Engineer: The target is the CS1 type fimbrial major subunit from Gammaproteobacteria, possibly just one domain of it: MPTEAFYVQPIGGDNWISTPQKLAYNPYTKKLDKLSKQMEAKSTIGSITGYLTNPAVMASGSDNIALSVKLGGVALSTTSTEVIKADDAKTGKLLELEVIPADAPVNGYAPGSYQGVVSMIFESEAP

The starting binder is an antibody Fv: VH: EVKLEESGGGLVQPGGSMKLSCAASGFNFSRRNMDWVRQSPEKGLEWVAEIETKAEGYAIHYAESVKGRFTVSRDDSKSSVYLQMNSLRAEDTGIYYCSGVLFYYWGQGTLVTVSA VL: QVVLTQSPGIMSASPGEKVTITCSASSSVSDLYWFQQKPGTSPKLWIYSTSTRASGVPARFRGSGSGTSYSLTISRMEAEDAATYYCQQDKDGIHTFGGGTKLEIK

This is the structural model for those sequences.
Amino acid sequence: MPTEAFYVQPIGGDNWISTPQKLAYNPYTKKLDKLSKQMEAKSTIGSITGYLTNPAVMASGSDNIALSVKLGGVALSTTSTEVIKADDAKTGKLLELEVIPADAPVNGYAPGSYQGVVSMIFESEAP
Amino acid sequence: EVKLEESGGGLVQPGGSMKLSCAASGFNFSRRNMDWVRQSPEKGLEWVAEIETKAEGYAIHYAESVKGRFTVSRDDSKSSVYLQMNSLRAEDTGIYYCSGVLFYYWGQGTLVTVSA
Amino acid sequence: QVVLTQSPGIMSASPGEKVTITCSASSSVSDLYWFQQKPGTSPKLWIYSTSTRASGVPARFRGSGSGTSYSLTISRMEAEDAATYYCQQDKDGIHTFGGGTKLEIK
């Protein structure tokens, strides 16, 4: 009898989800680095979908930097989107999680200390 | 720090038996599938067996070359996975690796030599 | 099961040279993985999801391909890249590896 299994989680024992992550600024390119983390996902239930509970941003006062969030190359938004098809989810997959800051405007990023939270929900349902 | 440590290899005659062990630490062992992969000069890397988690009923998959002769098992309370090898053949000679998290983590390997 | 055929089996490259290693699958697969192994060490995951570099892998490595035809490219060979590279696939929960490509530095 098959039993149900479903998870989307970081690889290994490094629990980076529970600690603040820093996106480094390169003063030569004037760009922020993306966050890139290795994830593992599996479901014996069905496909895996994901969405953001809120649009992803980092803020410093009234200044915002938009964040693009991708899992396995699939962009996440507040609308639920399939990340892994059922056949691939059944065997499990390694996926890259990316959090990509928007490019600076013409005059560069406004000075400040930018912080934000990326909140993701993953679901799996039988077809 | 993730660590996988194999043991139990050695010299064995054809038709003999041997049991390998792998002790794991540094990750949530009970929630991860575990695999055995072997390596020989003739065949390179060859997947041998996989055992899934308790939530998946400890489902087991074998490479065709070892079905009926090898048995994989795990003990979540000891964070350990095992490979019982029976009816060993010369072509089973190689380094046996314990691997986890979709082959992201590997042990150092243990040598199994099947020779008359 | 899917048979992975790597080419070449062995090759040499000078520092700075572009290197391409191929992996051909006997039937279509959805993803391909690459492992690097140096003598006396265990394999290391190098590329996953066909084109995504594992943590710590230099940017000069690029994976590409689809269907039955995949490749690993090093844009500029460095001495530390000398190793054996294996491709691997997971179709239907059955894992298979290629025969390996030994890459040597001239």
């Amino acid at each position: 009898m098959p039993t149900e299994a479903f998870y989307v989680q970081p690889i290994g024992g490094d629990n980076w989800i529970s600690t603040p992550q820093k996106l480094a600024y390169n003063p030569y390119t004037k760009k922020l680095d993306k966050l890139s983390k290795q994830m593992e996902a599996k479901s014996t239930i069905g496909s895996i979908t994901g969405y953001l509970t809120n649009p992803a941003v980092m803020a410093s006062g009234s200044d915002n930097i938009a964040l693009s969030v991708k899992l396995g190359g699939v962009a996440l938004s507040t609308t639920s989107t399939e990340v892994i098809k059922a056949d691939d989810a059944k065997t499990g997959k390694l996926l890259e999680l990316e959090v990509i800051p928007a490019d600076a405007p013409v005059n560069g990023y406004a000075p400040g200390s930018y912080q934000g939270v990326v909140s993701m929900i993953f679901e799996s349902e039988a077809p | 720090e993730v660590k996988l440590e194999e043991s139990g290899g050695g010299l064995v005659q054809p038709g003999g038996s041997m049991k390998l062990s792998c002790a794991a630490s540094g990750f949530n062992f009970s929630r991860r599938n575990m695999d055995w992969v072997r390596q020989s000069p003739e065949k390179g890397l060859e997947w041998v067996a996989e055992i899934e988690t308790k939530a998946e009923g400890y489902a087991i998959h074998y490479a065709e070359s070892v079905k009926g002769r090898f048995t994989v098992s795990r003990d979540d309370s000891k964070s350990s996975v095992y490979l019982q090898m029976n009816s060993l053949r010369a072509e089973d000679t190689g380094i046996y690796y314990c691997s986890g998290v979709l082959f992201y983590y590997w042990g150092q390997g243990t040598l199994v030599t099947v020779s008359a | 099961q899917v048979v992975l055929t790597q080419s070449p089996g062995i090759m040499s490259a000078s520092p700075g040279e572009k290197v391409t290693i191929t992996c051909s699958a006997s039937s279509s697969v959805s993803d391909l993985y690459w492992f690097q192994q140096k003598p006396g060490t265990s394999p290391k995951l190098w590329i996953y999801s066909t084109s995504t570099r594992a943590s710590g892998v230099p940017a000069r490595f690029r994976g590409s391909g689809s269907g039955t035809s995949y490749s690993l490219t090093i844009s500029r060979m460095e001495a530390e890249d000398a190793a054996t590279y294996y491709c691997q696939q997971d179709k239907d929960g059955i894992h298979t590896f290629g025969g390996g490509t030994k890459l040597e530095i001239k």

Where does it sit?

Analyst: Residues marked H: or L: belong to the heavy or light chain, numbered sequentially along each, and unprefixed residues are the target's. The heavy CDRs reach the loop at I11 to G13, the strand residues Q38, E40 and K42, and G92 to L94. The light chain meets Q38, D88 and K93 to E96. Nothing here is measured in a lab: the structures are predicted, and each effect is judged by the prediction model's interface score.

Engineer: What does the mutation H:K54R do?

Analyst: It makes no real difference to the score. Neither lysine nor arginine at this CDR-H2 position keeps a steady target contact, so the parent sequence, meaning the best design so far, stays.

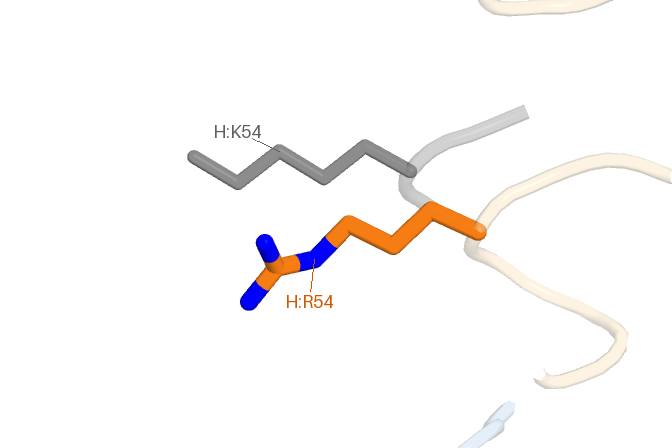
H:K54R has no target residue near enough to draw; close-ups show old side chains in gray, new ones in orange and target residues in blue. Throughout, dashed lines are the polar contacts of just the one model drawn; the discussion ignores those that don't recur across predictions.

Engineer: And H:G26Q/L:S49W?

Analyst: That pair is inferior by the score and is dropped. In CDR-H1, glutamine keeps the glycine's backbone hydrogen bond to G13. In CDR-L2, tryptophan trades the serine's hydrogen bond to the L94 backbone for packing against K93 and L95. Nearby contacts rearrange, with H:Y104 losing its bond to Q38 and L:Y48 gaining one. The large ring may fit poorly, though either mutation could be responsible.

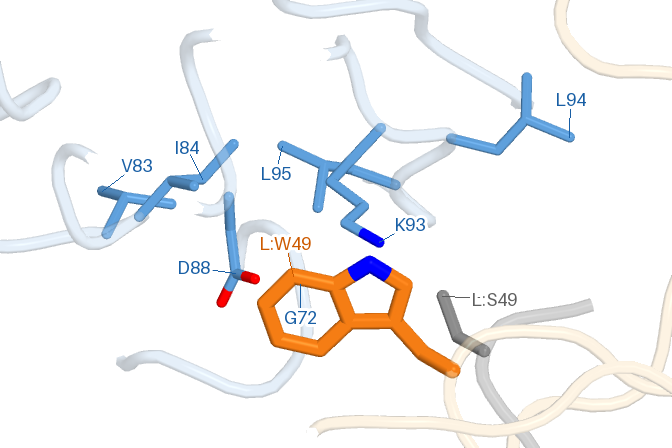
L:S49W is shown with target residues including K93, L94 and L95.

Engineer: How does L:S49L/L:D92G fare?

Analyst: By the score it is inferior, so the parent stays. Leucine lies against L94 and L95 but has no hydroxyl to bond with the L94 backbone. Glycine in CDR-L3 removes a faint contact with T91, and H:G26 loses its bond to G13. Both bulky, greasy replacements for L:S49 accompany a decline, which hints that small and polar suits it, but neither comes alone.

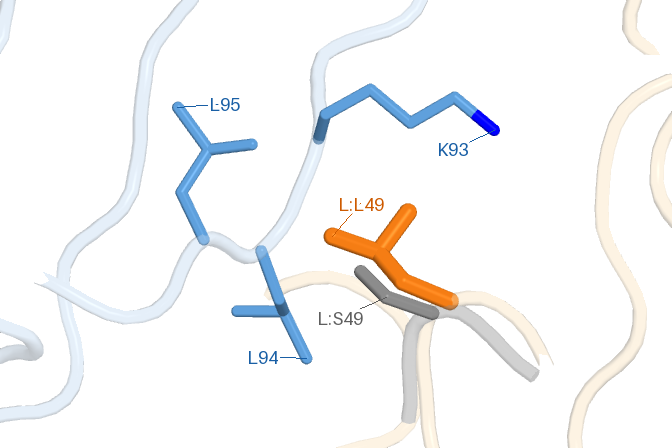
L:S49L appears beside target K93, L94 and L95.

Engineer: What about H:V101Y/L:Y33V?

Analyst: This step is inferior to the parent by the score and is discarded. The CDR-H3 valine rests on I11, whereas tyrosine lies against E40, plausibly giving up a good hydrophobic match. In CDR-L1, valine loses the tyrosine's slight contact with K93. H:F27 also leaves G12, and a new salt bridge from L:D90 to K93 is not enough to compensate.

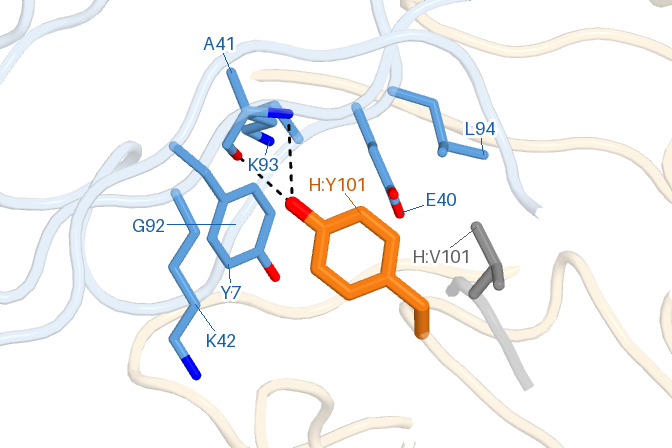
H:V101Y is drawn with target residues including E40, K42 and L94.

Engineer: Next is H:R31L/L:Y48H.

Analyst: The score rates it superior, and it becomes the parent sequence. In CDR-H1, the arginine only grazes Y7 and Q9, while leucine packs against Y7 and forms a backbone hydrogen bond to it. At framework position L:48, histidine keeps the packing on L94 and L95 and hydrogen-bonds to Q38 instead of just lying against it. The L:R53 backbone also bonds to Q38, and H:Y105 bonds to the G12 backbone, while H:Y104 lets go of Q38 and H:G26 loses its G13 bond. This step cannot divide the credit between its mutations.

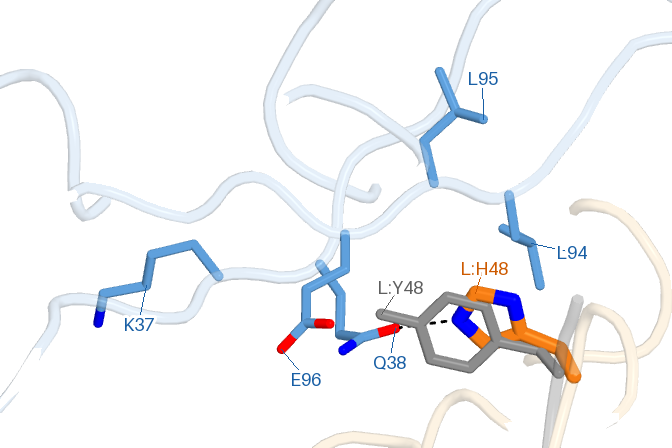
L:Y48H is shown with target Q38, L94, L95 and E96.

Engineer: What happens with H:N33E/H:L102D?

Analyst: It is far inferior by the score and is rejected. In the parent, H:N33 in CDR-H1 hydrogen-bonds to K42, and H:L102 in CDR-H3 covers G92, K93 and L94. The variant cannot be placed on the target with confidence, so there are no new contacts to read. Burying an aspartate where leucine sits would be costly, but the glutamate may contribute too.

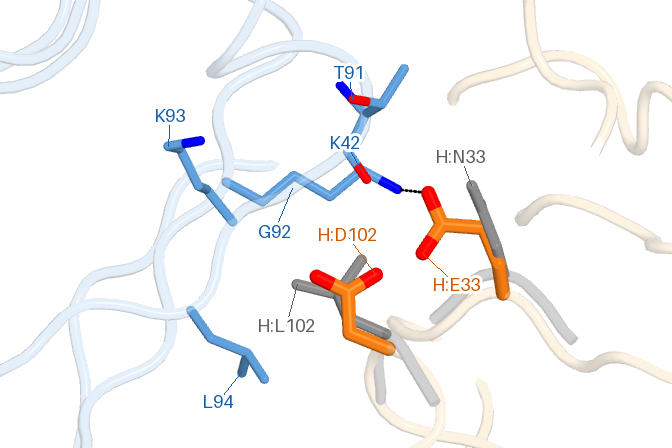
H:L102D and H:N33E appear with target K42 and T91 to L94.

Engineer: And H:V101I alone?

Analyst: Isoleucine is superior by the score, and it joins the parent sequence. It packs on I11 just as valine does, and H:N33 loses its bond to K42, so the contacts do not readily explain the gain. One extra carbon may fill the space better while keeping the branched, aliphatic shape that tyrosine lacks.

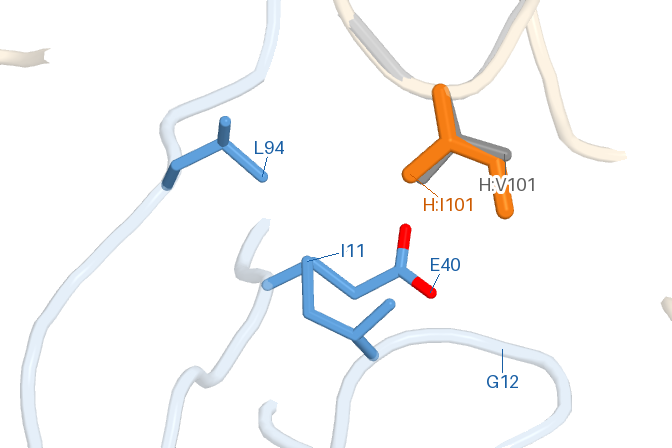
H:V101I is drawn among target I11, G12, E40 and L94.

Engineer: What of H:I101R/L:D31S?

Analyst: The score finds it far inferior, and the parent stands. The mutations remove the isoleucine against I11 and the CDR-L1 aspartate that forms a salt bridge with K93, and the predicted placement becomes unreliable. A charge in a hydrophobic spot and a lost ion pair are both plausible causes.

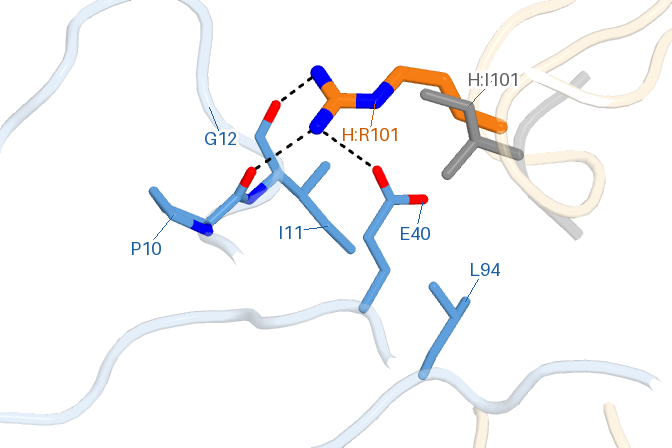
H:I101R is shown near target P10, I11, G12, E40 and L94.

Engineer: How about H:E52Y/H:E56N?

Analyst: This CDR-H2 pair is superior by the score and is carried forward. H:E52, initially paired with K42, has no steady contact in the current parent, and tyrosine there packs against T91. H:E56 gives up its salt bridge to K42, but asparagine hydrogen-bonds to both K42 and the K90 backbone. H:N33 gains a bond to the T91 backbone, and H:T53 one to K42. Together, the neutral residues seem to serve this patch better than two acids, since an amide can both donate and accept hydrogen bonds and a ring adds packing surface.

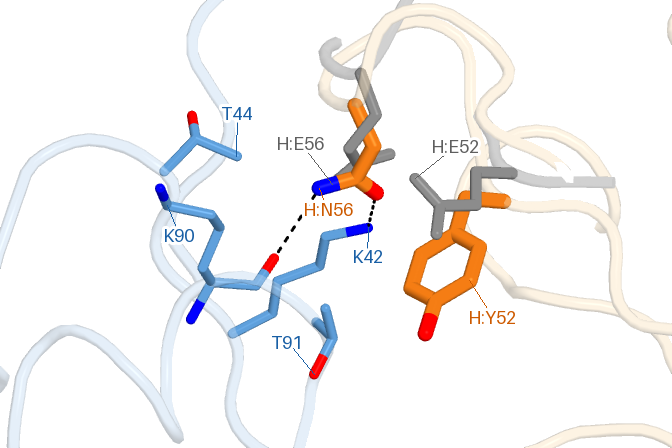
H:E56N and H:E52Y are drawn with target K42, T44, K90 and T91.

Engineer: What does H:L31T change?

Analyst: It is level with the parent by the score, so leucine stays. Both residues bond to Y7 through their backbone, which probably explains why the side chain can vary.

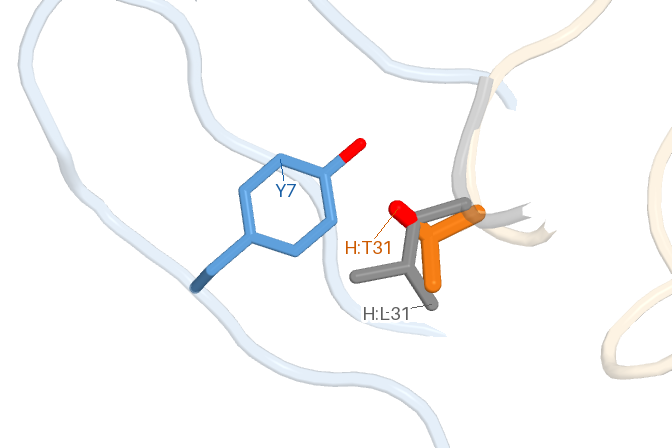
H:L31T appears beside target Y7.

Engineer: And L:H48Y/L:T52I?

Analyst: That combination is inferior by the score and is not kept. Isoleucine in CDR-L2 lies against E96 as threonine does. Tyrosine keeps the histidine's contacts and adds packing on Q38 and a bond to the L95 backbone. However, L:R53 loses its backbone bond to Q38, and H:I101 loses the contact it has with G12 in this parent. Those losses may outweigh the additions.

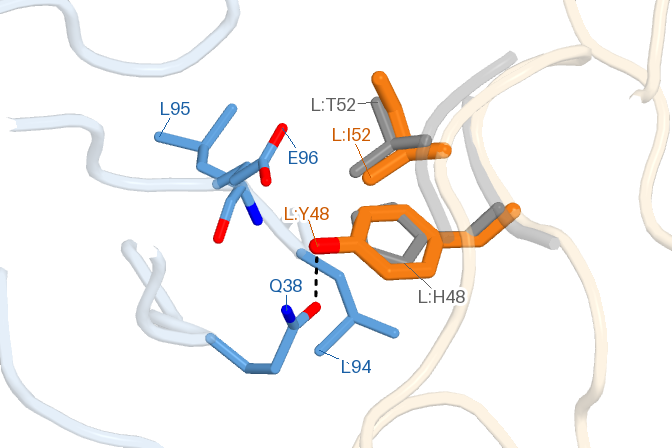
L:H48Y and L:T52I are shown with target Q38, L94, L95 and E96.

Engineer: Where does H:G26N/H:T53I land?

Analyst: The score puts it about even, leaving the parent in place. Asparagine loses the glycine's faint contact with G13, and isoleucine swaps the threonine's hydrogen bond to K42 for packing against it. H:A55 picks up E4 and T44, while H:V2 meets G12 as H:I101 and H:Y105 lose their contacts there. The exchanges appear to balance.

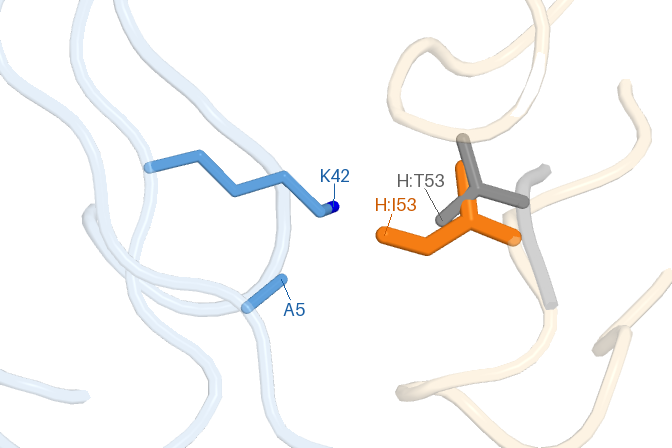
H:T53I is drawn with target A5 and K42.

Engineer: Then H:T53E/H:Y105R?

Analyst: It is neither superior nor inferior by the score, and is not adopted. Glutamate packs against K42 and forms a salt bridge with it, but H:N56 loses its bond to that lysine, so K42 may simply be changing partners. In CDR-H3, arginine only brushes G12, where tyrosine bonds to the backbone.

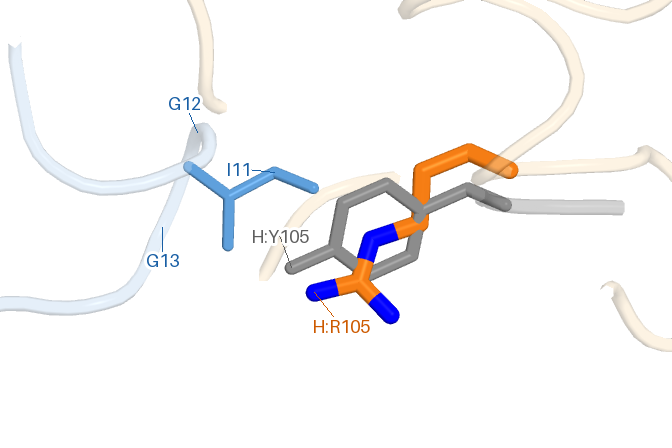
H:Y105R appears near target I11, G12 and G13.

Engineer: What does L:H48Y do by itself?

Analyst: Tyrosine is inferior by the score, so histidine remains. The larger ring keeps the Q38 bond and the leucine packing, adds packing on Q38, and bonds to the backbones of L95 and E96. Yet the L:R53 backbone bond to Q38 disappears again, suggesting that the smaller histidine lets CDR-L2 settle better. This isolates a benefit of histidine, despite its fewer contacts.

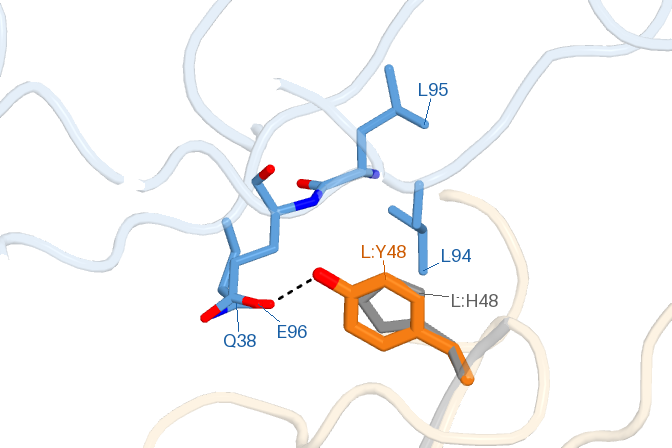
L:H48Y is shown with target Q38 and L94 to E96.

Engineer: And H:Y52A/L:S55E?

Analyst: By the score this step is far inferior, and it is discarded. Alanine loses the tyrosine's packing on T91, and the H:N33 bond to the T91 backbone goes too. In CDR-L2, a serine that only skims Q38 becomes a glutamate close to the negatively charged D14. Lost packing and charge repulsion could each contribute.

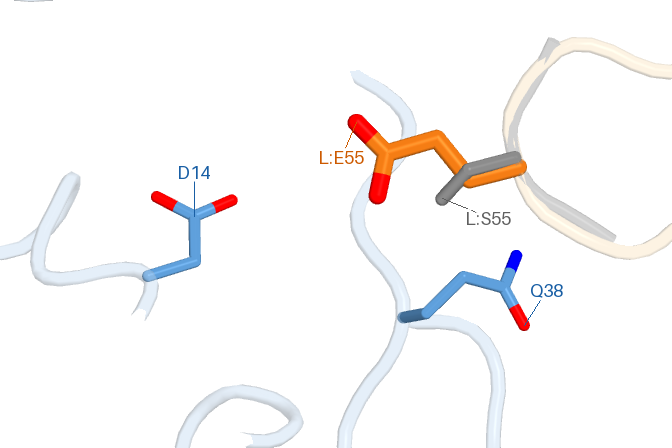
L:S55E is drawn with target D14 and Q38.

Engineer: What about L:H48Y/L:R53L?

Analyst: It is far inferior to the parent by the score and is set aside. Tyrosine again adds Q38 packing and an L95 backbone bond, while leucine in CDR-L2 only grazes Q38, without the arginine's backbone bond. H:I101 also leaves G12. The drop exceeds that of L:H48Y alone, so the arginine seems to matter, at least alongside tyrosine. The contacts do not show why, since tyrosine alone already breaks that bond.

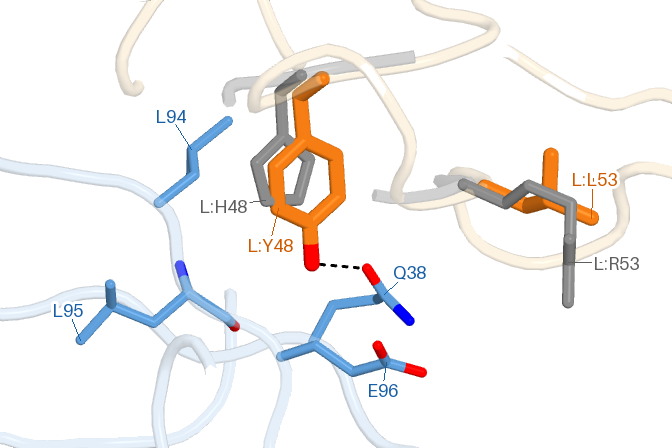
L:H48Y and L:R53L appear with target Q38, L94, L95 and E96.

Engineer: How does L:S49T/L:S55A compare?

Analyst: The score is essentially unchanged, and so the parent stays. Threonine skims K93 and L94, and alanine skims Q38, just as the serines do. Small, uncharged replacements appear tolerable at these marginal contacts.

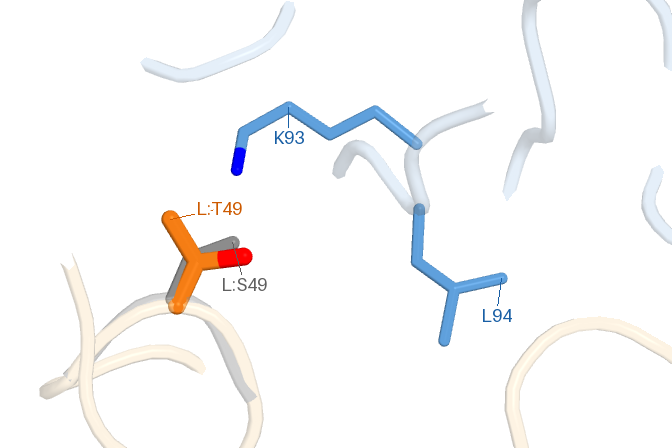
L:S49T is shown beside target K93 and L94.

Engineer: Which design is best overall?

Analyst: The one carrying H:R31L/H:E52Y/H:E56N/H:V101I/L:Y48H, which is far superior to the start by the score and has a confidently predicted interface: VH: EVKLEESGGGLVQPGGSMKLSCAASGFNFSLRNMDWVRQSPEKGLEWVAEIYTKANGYAIHYAESVKGRFTVSRDDSKSSVYLQMNSLRAEDTGIYYCSGILFYYWGQGTLVTVSA VL: QVVLTQSPGIMSASPGEKVTITCSASSSVSDLYWFQQKPGTSPKLWIHSTSTRASGVPARFRGSGSGTSYSLTISRMEAEDAATYYCQQDKDGIHTFGGGTKLEIK

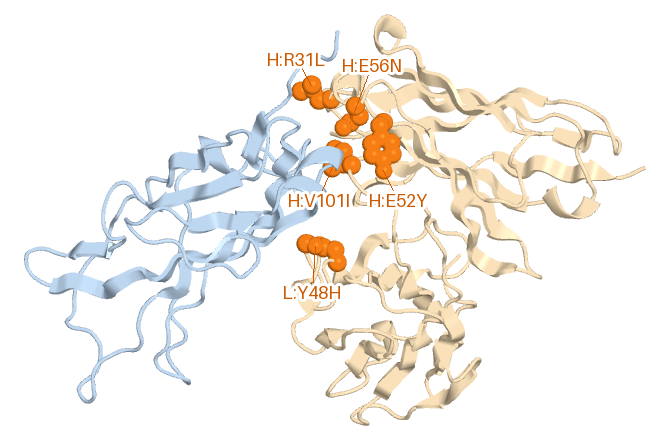
The whole final complex shows the target in pale blue, the binder in pale orange and side chains that differ from the start as orange spheres.

Engineer: What does this target want from a binder?

Analyst: The predictions favor hydrophobic packing bordered by hydrogen bonds. Isoleucine suits H:101 by I11 and G12, with H:Y104 also on I11 and H:L102 across G92 to L94. Histidine is preferred at L:48, bonding to Q38 and packing on L94 and L95, with L:R53 retained nearby. Around K42, K90 and T91, the favored pairing is an aromatic at H:52 and a neutral amide at H:56. The salt bridges from H:R32 to E40 and L:D31 to K93 persist, though neither is tested alone. H:31 accepts leucine or threonine, and H:53 and H:54 look permissive.

The predictions argue most directly against tyrosine at L:48. With less certainty, because the mutations come in pairs, they also disfavor charge at H:101 or H:102, tyrosine at H:101, bulk at L:49, trimming H:Y52, and an acid at L:55 facing D14.